The binder covers a patch of strands and adjoining loops, part hydrophobic and part positively charged, on a DUF2147 domain-containing protein from Xanthocytophaga.

The target sequence, which may be a single domain of that protein, is: MKAIRFFSFLFLSLCTVLSYTASAQTANGDAIIGIYQNQDGDRKMEVYKQDNQYFGKLIWLKTQDGKVRPGDVVLKNLSYSSNQWKGKVYAPARNTEFPATIVMPDDNTLQITAKAGFMSRSKDWKRVTSTN

The starting design, a helical minibinder of 81 residues, is: SEEEEAREALRRHRRELPEHGETFEKLERVLEREGIEALIRAAEQVYREAKILELPPEEIRRFRELAERLRRIHGTEFNED

A model of the two together, with the target as the first chain:
Amino acid sequence: MKAIRFFSFLFLSLCTVLSYTASAQTANGDAIIGIYQNQDGDRKMEVYKQDNQYFGKLIWLKTQDGKVRPGDVVLKNLSYSSNQWKGKVYAPARNTEFPATIVMPDDNTLQITAKAGFMSRSKDWKRVTSTN
Amino acid sequence: SEEEEAREALRRHRRELPEHGETFEKLERVLEREGIEALIRAAEQVYREAKILELPPEEIRRFRELAERLRRIHGTEFNED
């Protein structure tokens, strides 16, 4: 009984160490996959992988005004390299795409930077566990 | 001089828009390398980009004001008496 509990404790401790090591190396391309909510709390996006690229699709909107809809793909053709995802962000209301760079400052945050000539704008999205 | 006034306008508006330092560095380089007319076109492009990127309304307004001030500086130099 006690020997089995000591083995379980040691095994759990080893798994914990491996988990920390894996977390320190989670900057691979698949780390972006998940469900995220914007800072205003009025949109949720699913980031998924397709054809070795990553995409972001709106899956929930607090208010639907007809210009932006669930199902709209707003992150397109993201490729991972050097701790960054690069591709395009799409603004459905303006029907316009921008070059975009995404970094994850931590495991639960997307920092999305869109660039247009002279200017850039960054927005943060936070990982969530619910689609609703 | 008109360039000195434009440079001061850039410094003043940069202080009001601290998150946009890289943009103001680019505008300063345009002034240095290409002159006031190019700066005005660049500032107008910055205003258009601020709208397309959907920056906060206060920031969009400040970029509009920059472009308008630069036009006044240069337009004053070209007005016929």

Nothing here is measured: structures and outcomes alike are computed predictions. Each round makes substitutions in the best design so far, the incumbent, and is judged against it.

Binder Leu55, in the loop after helix 3, rests against target Arg121. Does Leu55 to Met make a better binder? No, the two are predicted to be on par, and leucine stays. Methionine reaches target Met119 as well as Arg121, but binder Leu53 loses its packing against Arg121, so the changes may cancel.

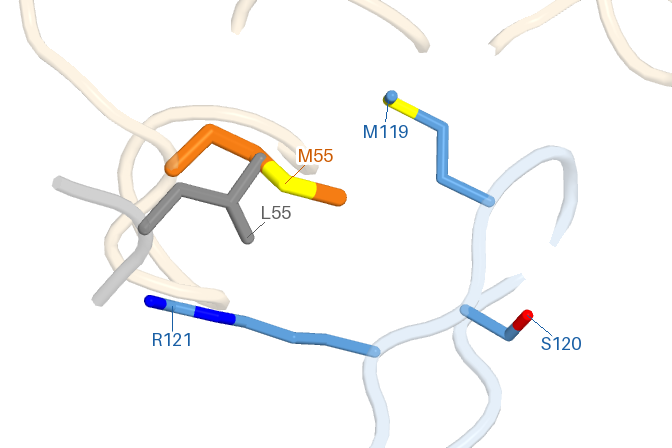
Leu55 to Met, with the old side chain gray, the new one orange, and target Met119, Ser120 and Arg121 blue. Here and below, any dashes link polar atoms that lie close in one sampled model; some don't hold up in repeat predictions, and the text doesn't count them.

Binder His20, in a loop, and Ala50, in helix 3, both touch target Met119. How do His20 to Ala and Ala50 to Ile together affect the favorability of binding? It is predicted to fall sharply. The variant cannot be placed reliably on the target, so there are no contacts to explain the result, and neither substitution can be blamed alone.

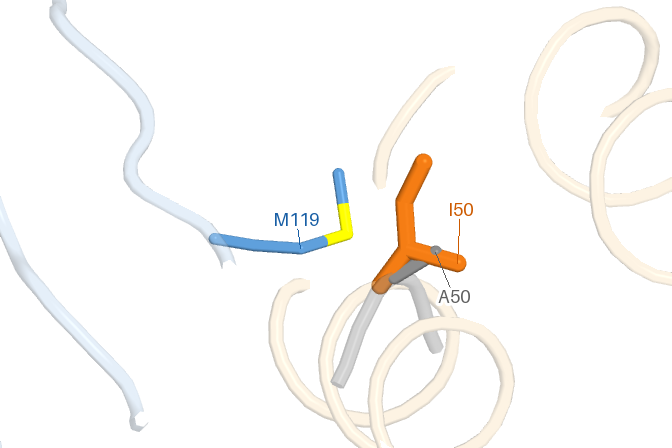
Ala50 to Ile beside target Met119, with the variant superimposed on the earlier design's pose.

Binder Ile52, in helix 3, lies against target Arg94 and Phe98. Is Ile52 to Ala expected to enhance affinity, reduce it or leave it alone? It enhances predicted affinity, and the variant becomes the incumbent. Alanine keeps only the Phe98 contact, while binder Leu27 now meets target Phe118. A smaller side chain may let the binder settle more comfortably.

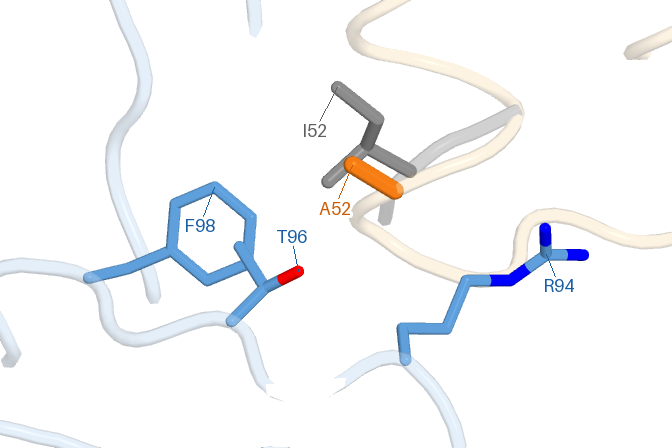
Ile52 to Ala, with target Arg94, Thr96 and Phe98.

Binder Leu53, in helix 3, nestles among target Phe98, Met119, Ser120 and Arg121, and its backbone hydrogen-bonds to Arg121. Does Leu53 to Trp improve binding? No, predicted binding declines steeply. Tryptophan also reaches target Ala114, Lys115 and Ala116, but the backbone bond goes, as does binder Glu49's bond to target Gly117. Binder His20 and Val46 also leave Met119. The large ring probably pries its neighbors out of place.

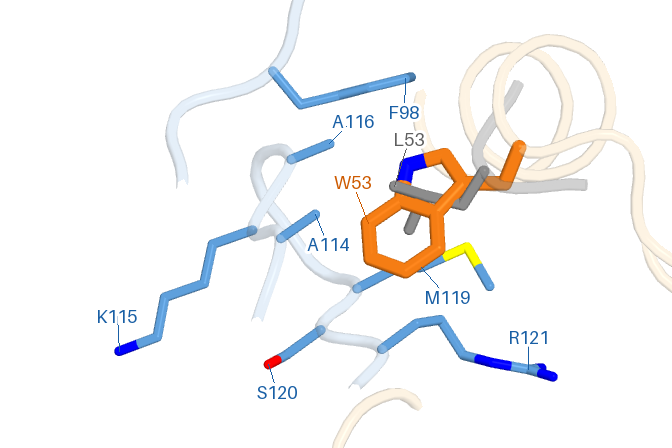
Leu53 to Trp among target Phe98, Ala114, Lys115, Ala116, Met119 and Arg121.

Binder Ala52 touches only target Phe98. Is the Ala52 to Asp version a better binder? Yes, it is predicted to be, and it takes over as the incumbent. Aspartate keeps Phe98, adds target Thr96 and forms a salt bridge with target Arg94. It seems to supply a complementary charge without much bulk.

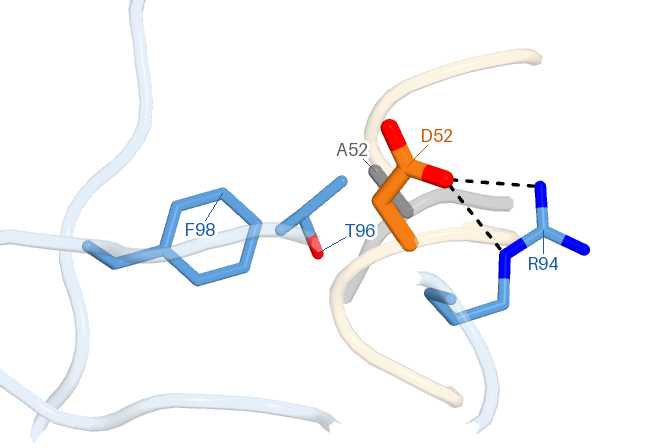
Ala52 to Asp, with target Arg94, Thr96 and Phe98.

Binder Glu49, in helix 3, lies along the target loop from Ala116 through Met119, hydrogen-bonding to the backbone of Gly117, Phe118 and Met119. What does Glu49 to Leu do to the favorability of binding? The prediction is a large drop. Leucine touches only Ala116 and Met119, and binder His20 loses Met119. A carboxylate can accept hydrogen bonds from backbone amides and a hydrocarbon cannot, which likely explains the loss.

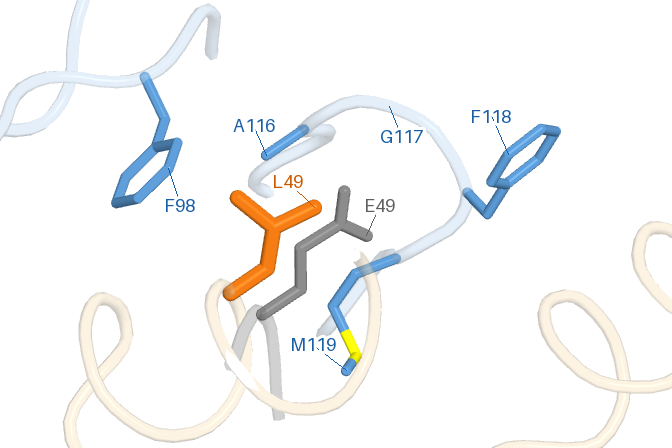
Glu49 to Leu, with target Phe98 and the loop from Ala116 through Met119.

Binder Lys51, in helix 3, only grazes target Arg94, while Leu55 leans on target Arg121. How should Lys51 to Glu with Leu55 to Phe be classed? The pair is predicted to enhance affinity, and both are carried forward. Glu51 forms a salt bridge with Arg94, and Phe55 covers target Met119 as well as Arg121. Binder Arg48 gains packing and a backbone hydrogen bond with Arg94, binder Thr23 trades its bond to target Phe118 for contact with Met119, and binder His20 and Leu27 lose their contacts. Charge reversal and added packing may each help, but their shares cannot be separated.

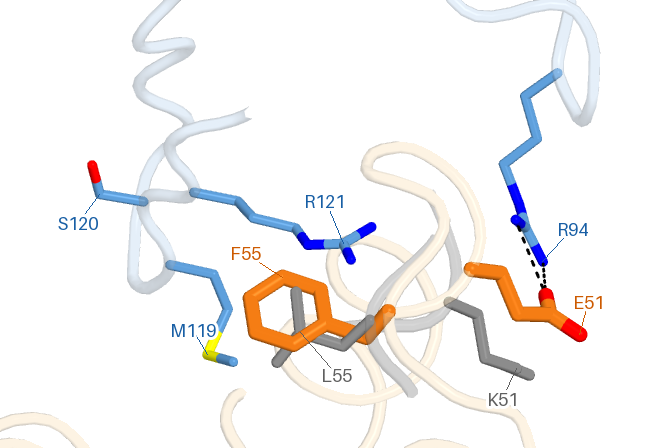
Lys51 to Glu and Leu55 to Phe, with target Arg94, Met119, Ser120 and Arg121.

Binder Glu49 still holds the target backbone from Gly117 through Met119. Does Glu49 to Met improve on the new incumbent? No, modelled binding is far weaker. Methionine touches target Ala116, Gly117 and Met119 without hydrogen-bonding to them, and binder Gln45 comes away from target Phe118. A flexible side chain of similar length apparently cannot stand in for the carboxylate.

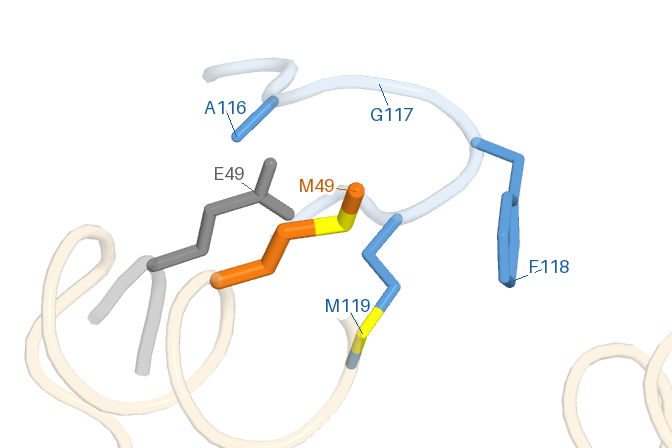
Glu49 to Met beside target Ala116, Gly117, Phe118 and Met119.

Binder Glu54, in the loop after helix 3, forms salt bridges with target Arg43 and Lys123, and its backbone bonds to target Arg121. Does Glu54 to Asn give a better binder? No, it is predicted to give a much poorer one. The backbone bond survives but the salt bridges vanish, suggesting that negative charge matters beside these basic residues.

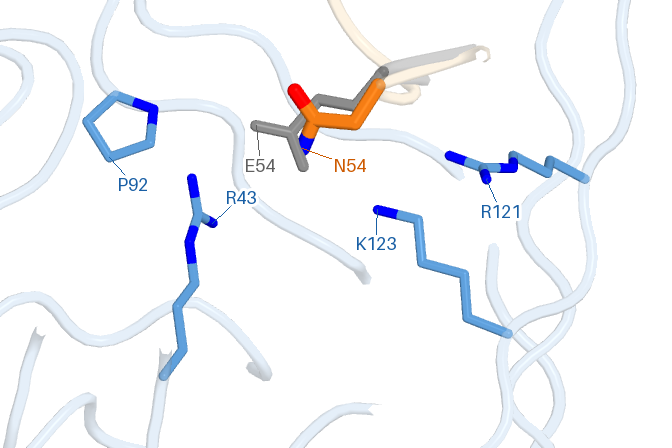
Glu54 to Asn, with target Arg43, Pro92, Arg121 and Lys123.

Binder Asp52 pairs with target Arg94 and touches target Phe98. How does Asp52 to Phe affect the favorability of binding? It goes down in the prediction. The ring contacts target Ala91, Thr96 and Phe98, but the salt bridge is lost, along with binder Arg48's hold on Arg94. The new packing probably fails to repay those losses.

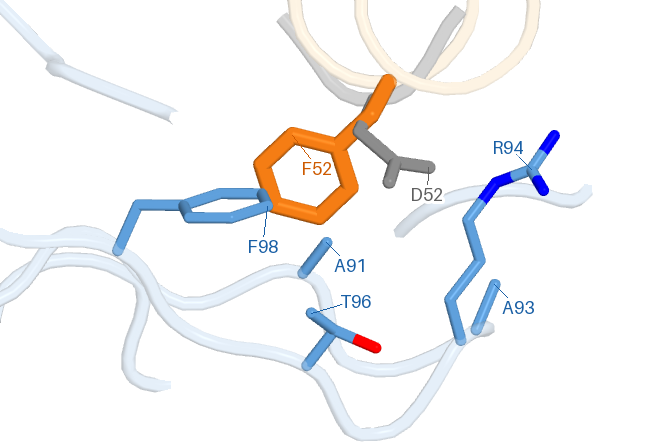
Asp52 to Phe among target Ala91, Arg94, Thr96 and Phe98.

Binder Leu53 sits against target Phe98, Met119, Ser120 and Arg121, its backbone now bonding to both Arg121 and Lys123. Is Leu53 to Tyr enhancing, reducing or neutral? It strongly reduces predicted affinity. Tyrosine reaches target Ala114 and bonds to the backbone of target Ala116, but the original backbone bonds disappear and binder Arg48 leaves target Arg94. Like tryptophan, it seems too large for the site.

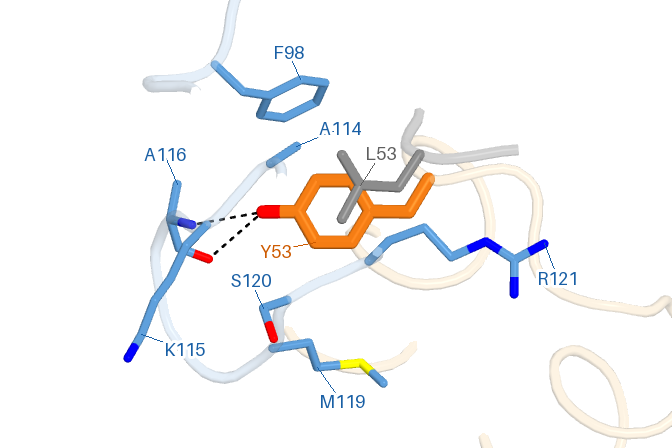
Leu53 to Tyr among target Phe98, Ala114, Ala116, Met119, Ser120 and Arg121.

Binder Ala42, in helix 3, touches target Phe118. Is binding improved by Ala42 to Leu? No, it is predicted to decline. Leucine still meets Phe118, but binder Lys26 loses its hydrogen bond to that residue and binder Gln45 loses its packing there. Although binder Leu53 gains target Ala114 and Ala116, the added bulk may crowd the space around Phe118.

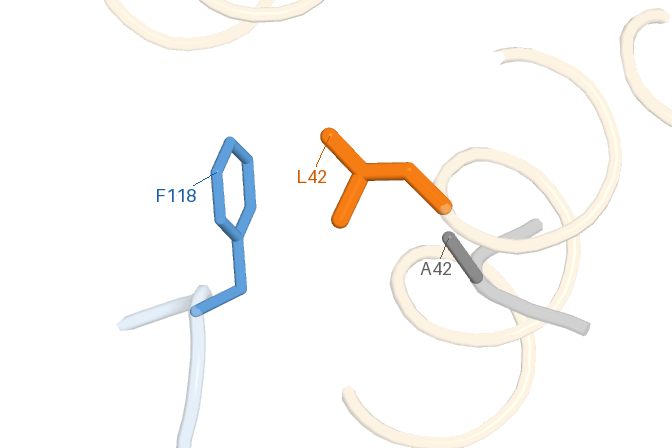
Ala42 to Leu beside target Phe118.

Binder Glu49 bonds to the target loop around Phe118. Does Glu49 to Leu make a better binder now that Glu51 and Phe55 are present? No, the prediction is again far poorer. Leucine touches target Phe98, Ala116 and Met119 but makes none of glutamate's hydrogen bonds, reinforcing the inference that they anchor the interface.

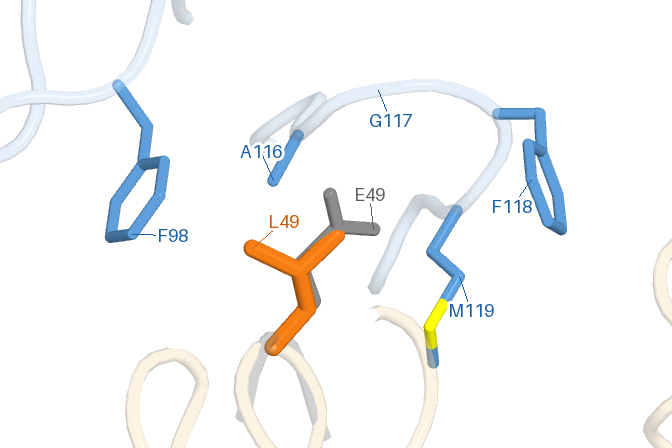
Glu49 to Leu, with target Phe98, Ala116, Gly117, Phe118 and Met119.

Binder Ala42 offers only a methyl group to target Phe118. How does the favorability of binding respond to Ala42 to Ser? It is predicted to be essentially unaffected, and alanine stays. Serine keeps the same contact and disturbs no others. Set beside the leucine result, this suggests that size matters more than polarity here.

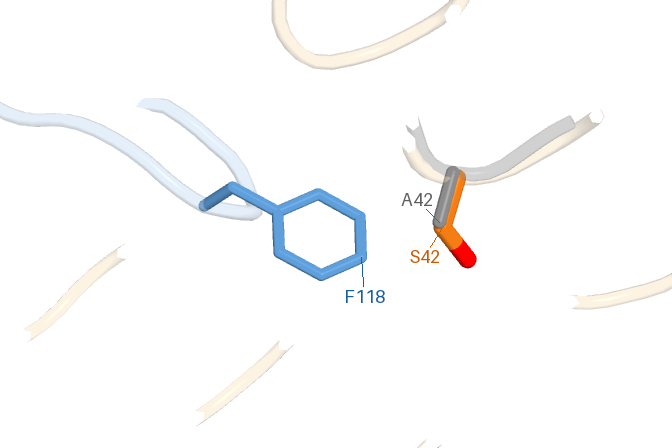
Ala42 to Ser beside target Phe118.

Binder Ala50 just brushes target Met119, and Glu51 pairs with target Arg94. Which way do Ala50 to Asp and Glu51 to Gln together move affinity? They greatly reduce computed affinity. Asp50 remains in only marginal contact with Met119, and Gln51 finds no lasting partner. The lost salt bridge, a charge placed near a hydrophobic side chain, or both could be responsible.

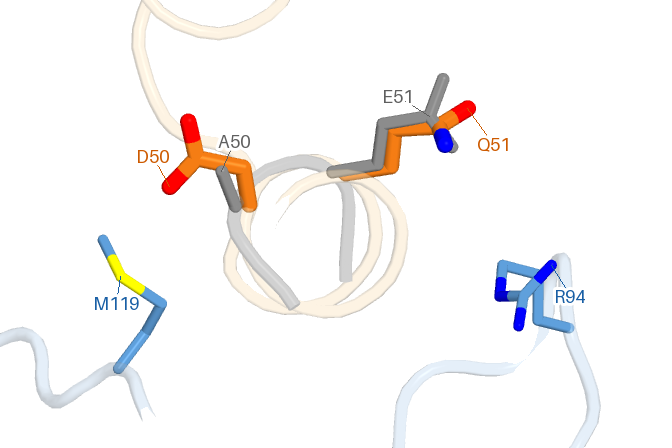
Ala50 to Asp and Glu51 to Gln, with target Arg94 and Met119.

Binder Phe55 lies across target Met119 and Arg121. Does Phe55 to His improve binding? No, modelled binding declines. Histidine keeps those contacts and bonds to the backbone of target Ser120, and binder Thr23 regains its bond to target Phe118, but binder Arg48 lets go of target Arg94. The more polar ring may be a poorer partner for Met119.

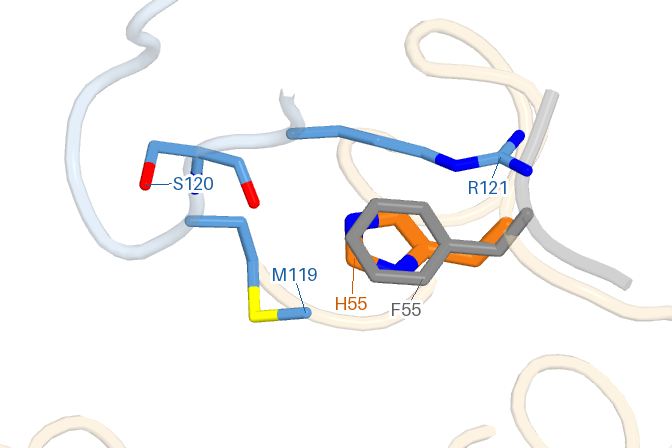
Phe55 to His, with target Met119, Ser120 and Arg121.

Binder Gln45, in helix 3, rests on target Phe118. Is the Gln45 to Glu version a better binder? No, it is predicted to be about equal, so glutamine stays. Glutamate keeps Phe118 and adds a salt bridge with target Arg94. That arginine already pairs with binder Glu51 and Asp52, so another acid may have little to add.

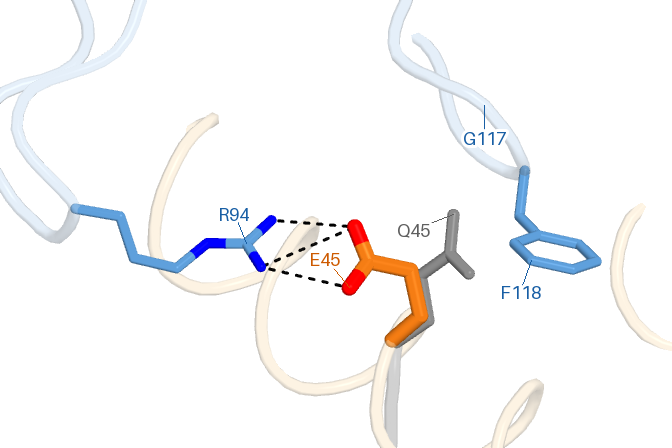
Gln45 to Glu, with target Arg94, Gly117 and Phe118.

Binder Asp52 sits against target Phe98 and Arg94, forming a salt bridge with the latter. What happens to the favorability of binding with Asp52 to Glu? It is computed to go down. Glutamate touches both residues but loses the salt bridge, and binder Arg48 also parts from Arg94. The extra methylene probably puts the charge in a less useful place.

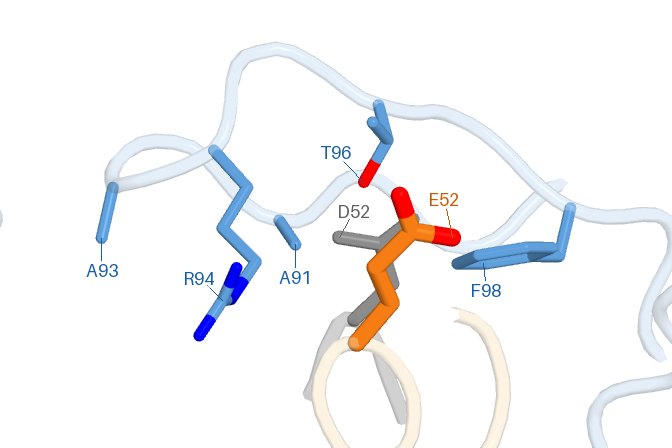
Asp52 to Glu among target Ala91, Arg94, Thr96 and Phe98.

Binder Glu54 pairs with target Arg43 and Lys123 while its backbone bonds to target Arg121. Does Glu54 to Pro count as enhancing, reducing or neutral? It reduces predicted affinity. Proline keeps the backbone bond but gives up the salt bridges, and binder Leu53 loses its own bond to Arg121. The missing charge is again the likely cause, though the contacts do not clearly explain why proline costs less than asparagine.

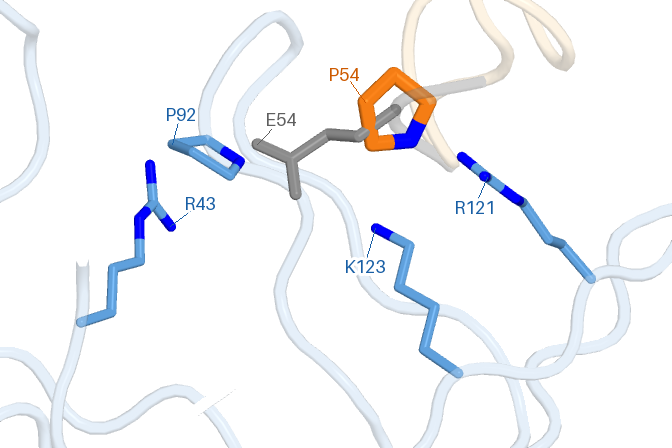
Glu54 to Pro, with target Arg43, Pro92, Arg121 and Lys123.

The best design overall comes from the seventh round and is predicted to bind far better than the start. It carries Lys51 to Glu, Ile52 to Asp (by way of alanine) and Leu55 to Phe, and its interface is modelled with confidence.

Its sequence is: SEEEEAREALRRHRRELPEHGETFEKLERVLEREGIEALIRAAEQVYREAEDLEFPPEEIRRFRELAERLRRIHGTEFNED

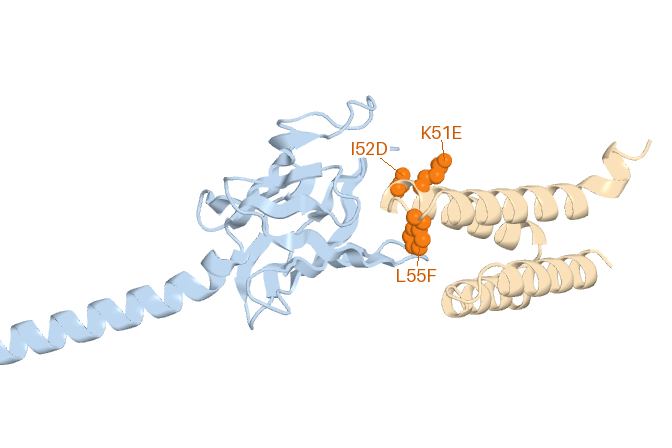
The whole final complex, with the target pale blue, the binder pale orange, and the substituted Glu51, Asp52 and Phe55 side chains as orange spheres.

The predictions favor a binder that surrounds target Phe118 and Met119 and sets acidic side chains against the nearby basic residues, with helix 3 and the following loop carrying most of the interface. They favor glutamate at binder position 49 to bond to the target loop's backbone, leucine at 53 to fit among target Phe98, Met119 and Arg121, and glutamate at 54 to pair with target Arg43 and Lys123. Position 52 does best with the short acid aspartate facing target Arg94. Glutamate at 51 and phenylalanine at 55 are favored as a pair, and position 42 suits a small residue such as alanine or serine.

The predictions argue against hydrophobic replacements at 49, large aromatics at 53, loss of charge at 54, longer side chains at 42 or 52, and histidine at 55. Changes at 50 call for caution, although they are tested only alongside other substitutions. On this surface, new contacts seldom improve predicted binding when they displace existing hydrogen bonds or salt bridges.